Biochemist: The target is an acyltransferase from Micrococcales.

Target sequence: MMRRLVGRFCALVFFLFSAGRVRGRRFIWMPPFTLKIERGGRLTIGNDVMIARGARVAVRATDLKISDSVFISQNVTLVAYAPLSIGTGTLIGENCSVHTENHGPAGKRDQFTNFPITIGNEAWLGSGVAVLPGATIGAGTVVGANAVVRGELIDGGTYVGVPVRRVR

Starting binder sequence: KSIEEEEYEEMIELLVELYKLFFPHKGKELTKKDEKKFVKEFRKFFKEMKKEYKKNGGDEITFTTEEVFKYFSFFLSPFLNFFFR

Folding the sequences together gives this model.
């Protein structure tokens, strides 16, 4: 009860003081955390979402959507400089990072390119997974611990390694 | 009820519950008069914060654990002053 009250209080603070940038009614976000949202940015959080301690979330002038029943484990980093969506019921393991941003090519490293990321419904990302810009993770997909995801992962597969390859 | 009214009522309920959890040693229950006064002060504070917030919505908003705990203490401050002084 105490933990749920604390987490719900944090959610209400985000709703009341984010200038409309955070939307969602029934989610829990446990401290410690850092949430940064630029003007024009939108963080939409579905019902029955739990975000565990240590989350670092940054949203620029784009949308980050966390659908219903998503569980985000400890110390996850989400950086949305381009649209980022996480589908219903997905589990993101501890220490995962999901980044939509790239640096520019050699000689132009101050120039950023950003590619959207879509994580489908009922996906399961193991601990320490890194999701690179432009990745698409299909529904029901399992990603092994410490894998690096780029490109498209087909629905229902099991992927491991750096970079990932399908093993089931 | 409007969505904002629902969230406001939930905030008041949470603050009352949190007060009861953190100060059980005082042993005294809130009277109906005390609760009405607290609700009135909280409504006044909330209205002012919404006005300030609309005015100062900024290019980037940052929430850290420290910021959220600051709001928690701030919301309890009028309540604590009322019951301990």
């Amino acid at each position: 009860m105490m933990r749920r009250l604390v987490g719900r209080f944090c959610a209400l603070v985000f709703f009341l003081f984010s200038a409309g940038r955070v939307r969602g009614r029934r989610f829990i976000w446990m401290p410690p955390f850092t949430l940064k949202i630029e003007r024009g940015g939108r963080l939409t959080i579905g019902n029955d979402v739990m975000i565990a301690r240590g989350a670092r979330v940054a949203v620029r002038a784009t949308d980050l959507k966390i659908s219903d029943s998503v569980f985000i484990s400890q110390n996850v980093t989400l950086v949305a400089y381009a649209p980022l969506s996480i589908g219903t019921g997905t589990l993101i393991g501890e220490n995962c990072s999901v980044h939509t941003e790239n640096h520019g090519p050699a000689g132009k490293r101050d120039q950023f390119t950003n590619f959207p990321i879509t994580i489908g419904n009922e996906a399961w990302l193991g601990s320490g997974v890194a999701v690179l810009p432009g990745a698409t993770i299909g529904a029901g997909t399992v990603v092994g611990a410490n894998a690096v995801v780029r490109g498209e992962l087909i629905d229902g597969g099991t992927y491991v390694g750096v970079p990932v390859r399908r093993v089931r | 009820k409007s969505i904002e009214e629902e969230e406001y009522e939930e905030m008041i309920e949470l603050l009352v519950e949190l007060y009861k959890l953190f100060f059980p040693h005082k042993g005294k229950e809130l009277t109906k008069k005390d609760e009405k006064k607290f609700v009135k002060e909280f409504r006044k504070f909330f209205k002012e914060m919404k006005k300030e917030y609309k005015k100062n919505g900024g290019d980037e908003i940052t929430f850290t654990t420290e910021e959220v705990f600051k709001y928690f203490s701030f919301f309890l401050s009028p309540f604590l002053n009322f019951f301990f002084r």

Structural biologist: Every structure and outcome here is inferred by computation, not measured.

Biochemist: The first design puts alanine in place of the binder's Leu14, in helix 1, and leucine in place of Val68, in helix 3. Stronger or weaker than the start?

Structural biologist: The start has no reliable placement, so its contacts are unknown. Predicted binding is about on par. Ala14 grazes the target's Leu5, and Leu68 lies against its Phe17 and Phe33, to no evident benefit. We keep the start.

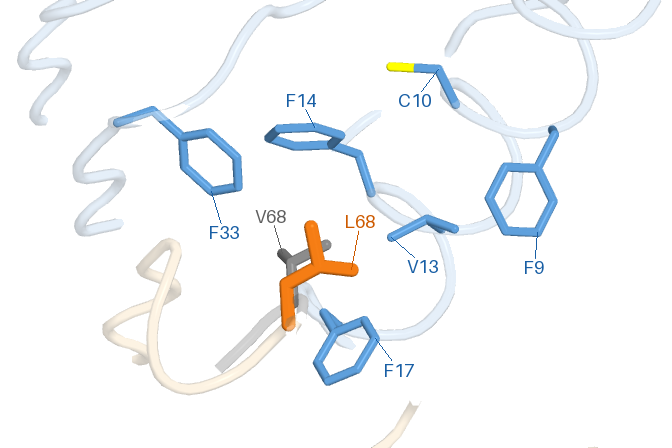
Leucine in place of Val68 near target Phe17 and Phe33, with the old side chain gray, the new orange and target residues blue. These views use one predicted model apiece and draw its polar contacts as dashes; the description keeps to bonds found in a majority of the models.

Biochemist: Is leucine in place of Val68 worth synthesizing alongside valine in place of Ile61, in the binder's strand?

Structural biologist: Probably not; predicted binding looks unchanged. Val61 meets target Ser18 and Arg21 and hydrogen-bonds to Ile37, backbone to backbone, while Leu68 makes only glancing contacts. Neither change is kept.

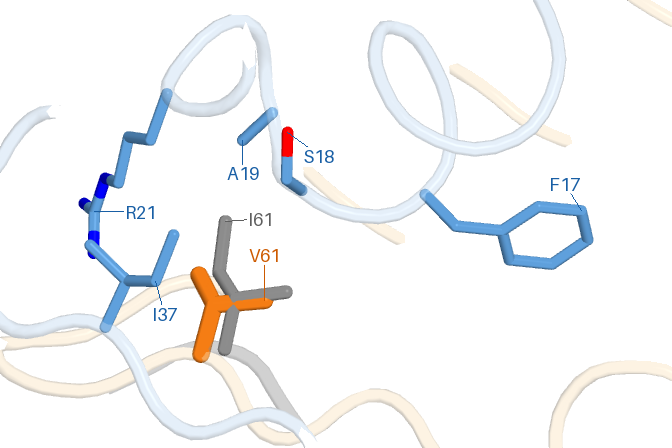
Valine in place of Ile61, with target Ser18, Arg21 and Ile37.

Biochemist: Take valine in place of Glu7 and aspartate in place of Glu10, both in the starting binder's helix 1. Does binding drop?

Structural biologist: No, it is predicted to climb. Val7 rests on target Phe15 and Leu16, and Asp10 forms a salt bridge with target Arg25. Removing a charge from a greasy contact plausibly helps, though the changes aren't separated. This becomes the best design so far.

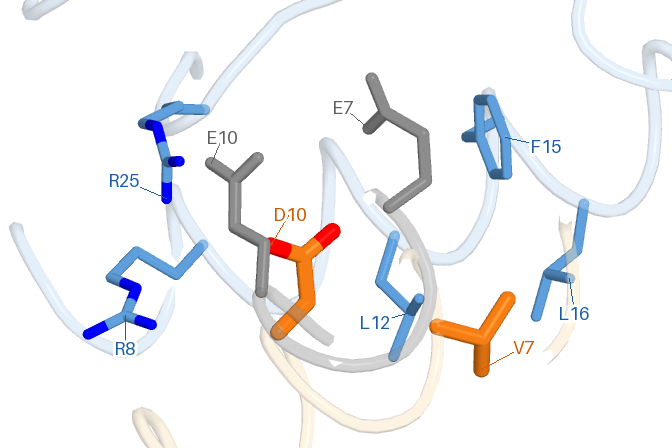
Valine in place of Glu7 and aspartate in place of Glu10, with target Phe15, Leu16 and Arg25, the old binder overlaid on the new pose.

Biochemist: Now methionine in place of Leu18, in helix 1, and leucine in place of Val68. Leu18 just brushes target Leu5, and Val68 contacts target Phe33. Stronger or weaker?

Structural biologist: Stronger in the prediction, so both carry forward. Met18 settles against Leu5, perhaps through its longer, flexible reach, and Leu68 retains Phe33. The binder's Phe63 and Thr64 also pick up target Phe33 and Thr34, respectively.

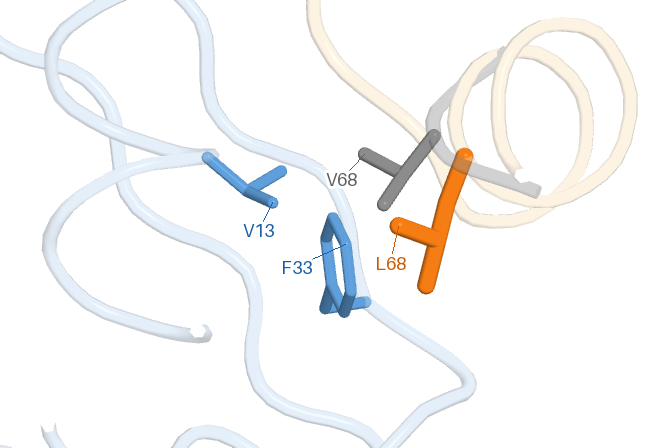
Leucine in place of Val68, with target Val13 and Phe33.

Biochemist: What about valine in place of both Leu14 and helix 3's Leu76? Leu14 covers target Leu5, Arg8 and Phe9, and Leu76 also meets Phe9. Worth synthesizing?

Structural biologist: No, it is expected to bind far worse, and we keep the leucines. Val14 retains its partners and adds target Leu12, but Val76 loses Phe9. Valine is shorter and less comfortable in helices, so reach and helix stability may both suffer.

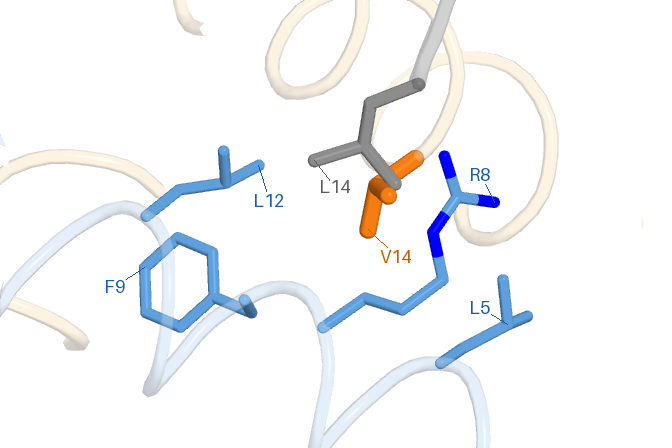
Valine in place of Leu14, with target Leu5, Arg8, Phe9 and Leu12.

Biochemist: Consider glutamate in place of Asp10, valine in place of Ile61 and glutamine in place of the terminal Arg85. Asp10 now skims target Arg8 and Leu12. Ile61 touches target Phe17, Ser18 and Arg21 and bonds to Ile37's backbone, while Arg85 has no lasting partner. Does binding drop?

Structural biologist: No, predicted binding climbs, and all three stay. The pose shifts: Glu10 bridges to Arg8 and leans on Leu12, Val61 gives up only Phe17, and Gln85 makes a backbone hydrogen bond to target Arg3. Glutamate's length and one less positive charge may suit this arginine-rich target, but neither is isolated.

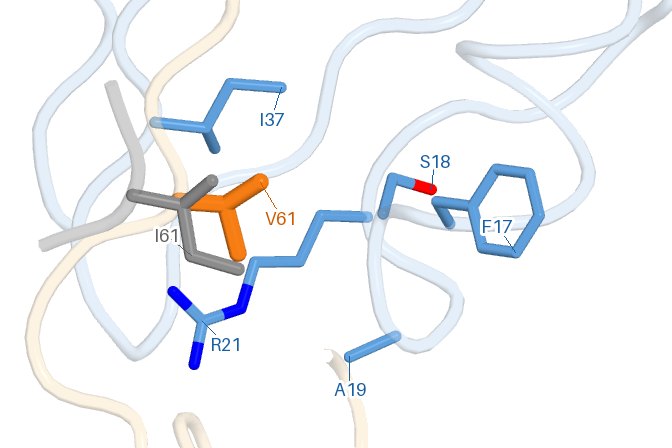
Valine in place of Ile61, with target Phe17, Ser18, Arg21 and Ile37.

Biochemist: Next is valine in place of the strand's Glu60 and leucine in place of helix 4's Phe83. Glu60 lies against target Lys36 and the like-charged Glu38; Phe83 contacts target Val6 and Pro31. Stronger or weaker?

Structural biologist: Weaker, as modelled, so neither stays. Val60 touches only Glu38, and Leu83 only Pro31. Relieving the repulsion apparently doesn't repay the lost contacts with Lys36 and Val6.

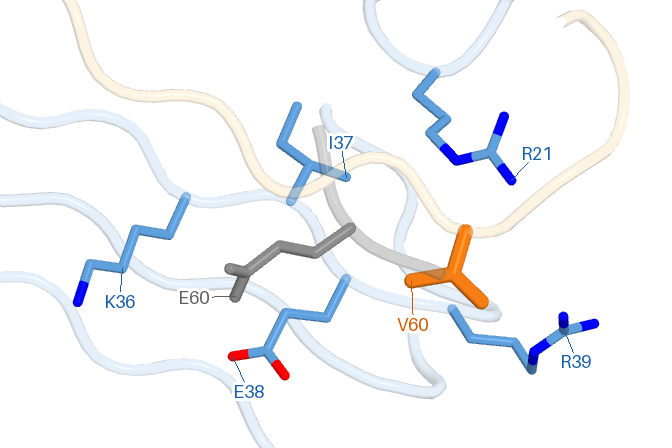
Valine in place of Glu60, with target Lys36 and Glu38.

Biochemist: Is valine in place of both Leu68 and Leu76 worth making? Leu68 currently sits on target Cys10 and Val13, and Leu76 on target Phe9.

Structural biologist: No, the prediction is worse binding, and the leucines remain. Val68 holds its contacts and adds target Phe33, but Val76 again falls short of Phe9. That recurring loss makes position 76 the suspect, although it never changes alone.

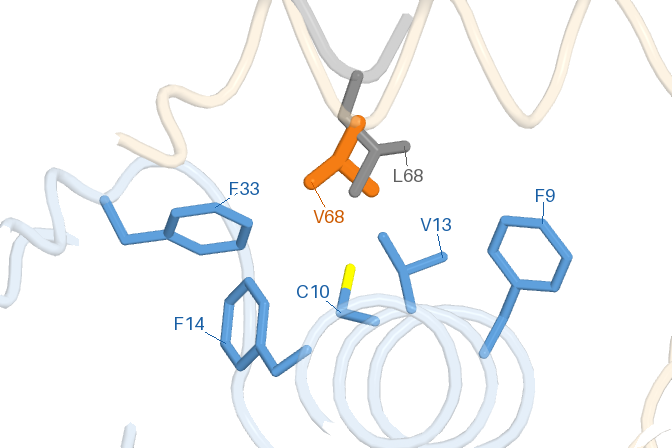
Valine in place of Leu68, with target Cys10, Val13 and Phe33.

Biochemist: Try isoleucine in place of Phe22, which meets target Met2 from helix 1, and phenylalanine in place of Leu30, a loop residue with no consistent target contact. Does binding drop?

Structural biologist: No, computed binding rises, making this the best design so far. Ile22 keeps Met2, and Phe30 stays off the target. Elsewhere, the binder's Phe83 gains target Cys10 and its Glu60 eases away from target Glu38. The changed residues' own contacts don't explain the gain.

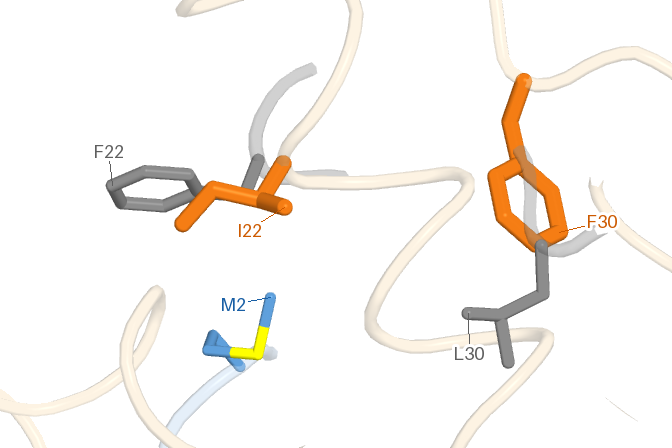
Isoleucine in place of Phe22 and phenylalanine in place of Leu30, with target Met2.

Biochemist: Then histidine in place of Leu14 and methionine in place of helix 4's Phe82. Leu14 touches target Arg8, Phe9 and Leu12; Phe82 touches target Met2 and Arg3. Stronger or weaker?

Structural biologist: Far weaker by prediction, and both are discarded. The pose moves, His14 loses Phe9, and Met82 has no stable partner. Polar histidine probably suits that oily surface poorly, and methionine lacks the ring's broad face.

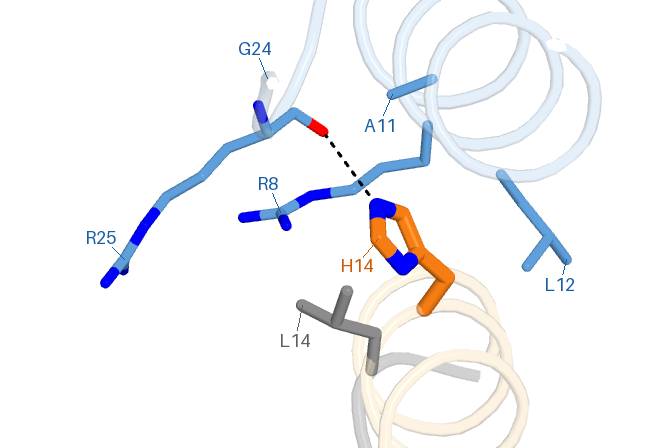
Histidine in place of Leu14, with target Arg8 and Leu12, the old binder overlaid on the new pose.

Biochemist: Would you synthesize lysine in place of Glu10 with threonine in place of Met18? Glu10 now pairs with target Arg25, and Met18 rests on target Met2 and Leu5.

Structural biologist: No, expected binding is much worse, so we leave both out. Lys10 touches target Leu12 but loses the salt bridge, and Thr18 hardly reaches Met2 or Leu5. A positive charge near arginines and a short polar residue at a hydrophobic patch could each hurt.

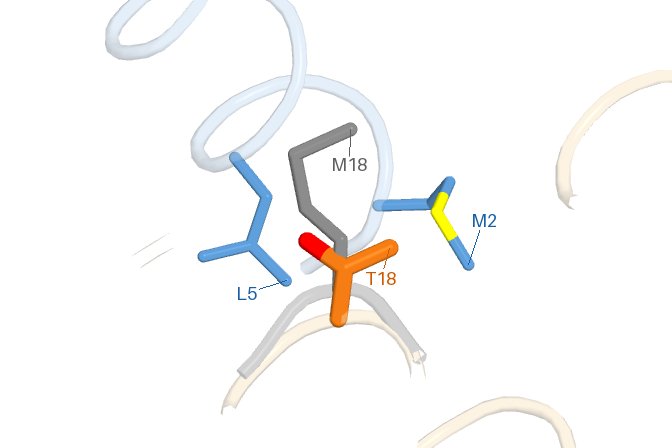
Threonine in place of Met18, with target Met2 and Leu5, the old binder overlaid on the new pose.

Biochemist: Take glutamate in place of Tyr8, in helix 1, and aspartate in place of Asn81, in helix 4. They only graze target Leu16 and Arg3, respectively. Does binding drop?

Structural biologist: No, it climbs in the prediction, and both are kept. Glu8 makes no persistent contact and Asp81 still just brushes Arg3, while the binder's Tyr53 and Tyr71 gain target Leu16 and Phe17, respectively. Extra negative charge may complement the basic target, but no new salt bridge explains it.

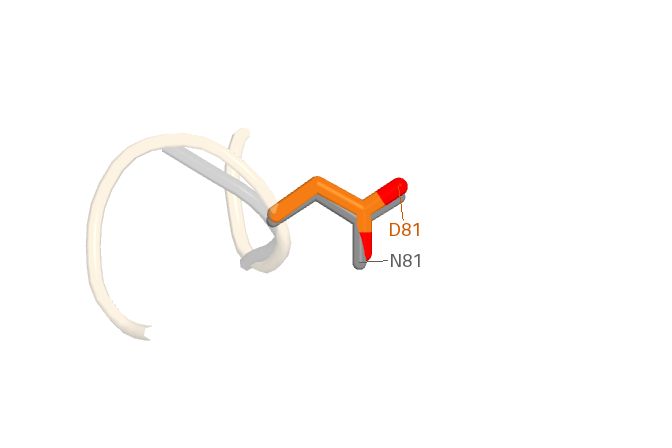
Aspartate in place of Asn81, with no target residue close enough to draw.

Biochemist: How about threonine in place of Glu17 and tryptophan in place of Met18? Both helix 1 residues contact target Leu5, and Met18 also meets target Met2. Stronger or weaker?

Structural biologist: Predicted to be far weaker, so neither carries forward. Thr17 nearly loses Leu5. Trp18 adds target Arg3 and Val6, yet the binder's Tyr53, Leu68 and Tyr71 lose contacts. The bulky ring may unsettle the wider interface, though threonine could share the blame.

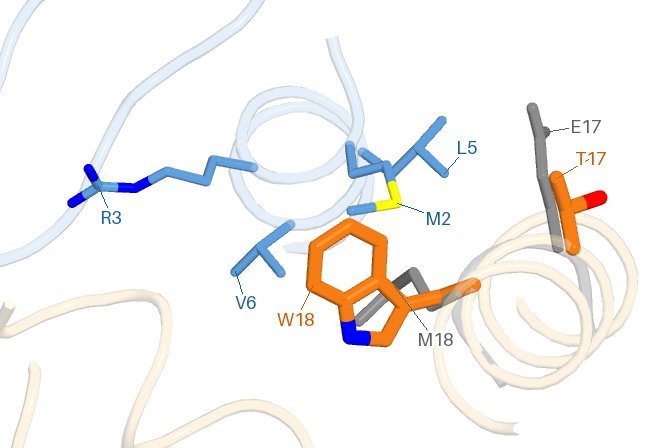
Tryptophan in place of Met18 and threonine in place of Glu17, with target Met2, Arg3, Leu5 and Val6.

Biochemist: Now tyrosine in place of Asn56, glutamate in place of Leu68 and tyrosine in place of Phe72. Asn56, in a loop, skims target Arg21 and Arg39. From helix 3, Leu68 contacts target Cys10, Val13 and Phe33, and Phe72 contacts target Phe9, Val13 and Phe17. Worth synthesizing?

Structural biologist: No, modelled binding is worse, and none is kept. Tyr56 finds no steady partner, Glu68 retains only Phe33, and Tyr72 only Val13. A charge and a hydroxyl are probably costly to bury against this hydrophobic face.

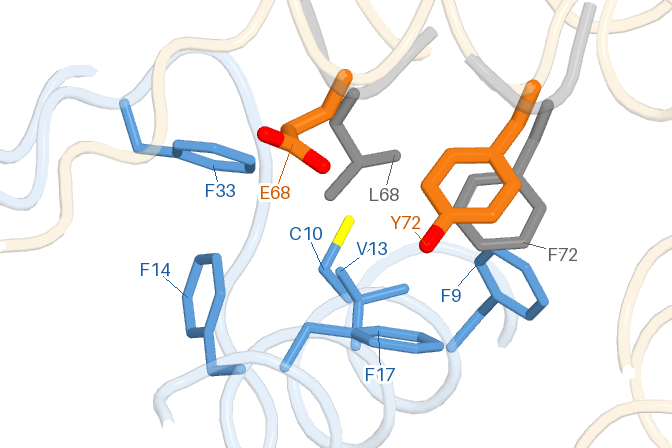
Glutamate in place of Leu68 and tyrosine in place of Phe72, with target Phe9, Cys10, Val13, Phe17 and Phe33.

Biochemist: Consider asparagine in place of Glu10 and phenylalanine in place of helix 2's Glu52. Glu10 touches target Leu12 and bridges to Arg25; Glu52 grazes target Phe17. Does binding drop?

Structural biologist: Yes, predicted binding drops sharply, and both are set aside. Asn10 only brushes Leu12, and Phe52 gets no firmer hold on Phe17. The salt bridges to Arg25 from both position 10 and the binder's Glu6 vanish, suggesting that this charged anchor matters.

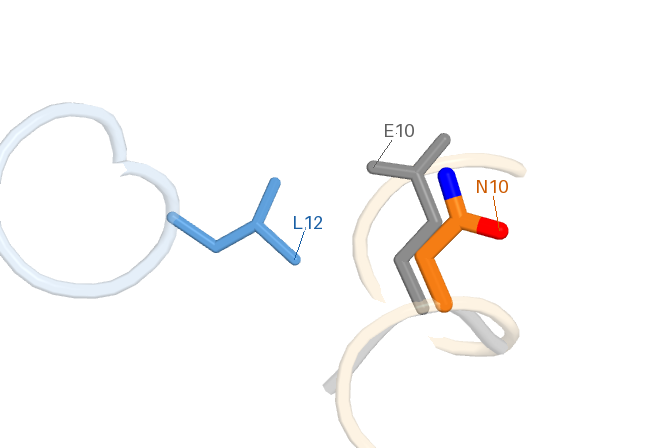
Asparagine in place of Glu10, with target Leu12, the old binder overlaid on the new pose.

Biochemist: Which design comes out best overall?

Structural biologist: The one that introduces Glu8 and Asp81, carrying Val7, Met18, Ile22, Phe30, Val61, Leu68 and Gln85, with Glu10 restored. Its interface is confidently modelled, and its predicted binding is far better than the start's.

Final binder sequence: KSIEEEVEEEMIELLVEMYKLIFPHKGKEFTKKDEKKFVKEFRKFFKEMKKEYKKNGGDEVTFTTEELFKYFSFFLSPFLDFFFQ

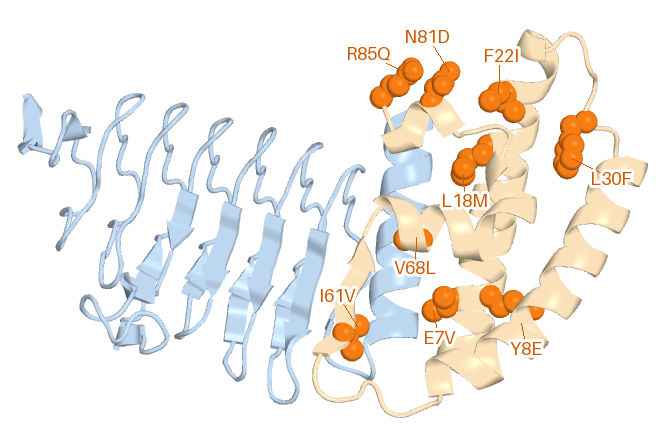
The final complex, with the target pale blue, the binder pale orange and side chains that differ from the start as orange spheres.

Biochemist: So what does this target want from a binder?

Structural biologist: The predictions favor hydrophobic cover for the target's helical stretch from Met2 to Phe17. The binder's Val7, Met11, Leu14 and Met18 supply it from helix 1, supported by Leu68, Phe72 and Leu76 and the rings of Phe82 and Phe83. Its Val61 and Phe63 pair their backbones with target Ile37 and Leu35. At the edges, the predictions favor acids: binder Glu6 and Glu10 for target Arg25, and binder Asp59 for target Arg39.

Because the changes come in groups, individual blame is uncertain. Still, the predictions argue against removing the acid at binder position 10, putting threonine or tryptophan at 18, shortening Leu76, replacing the rings at 82 and 83, or adding polar groups at 14, 68 and 72.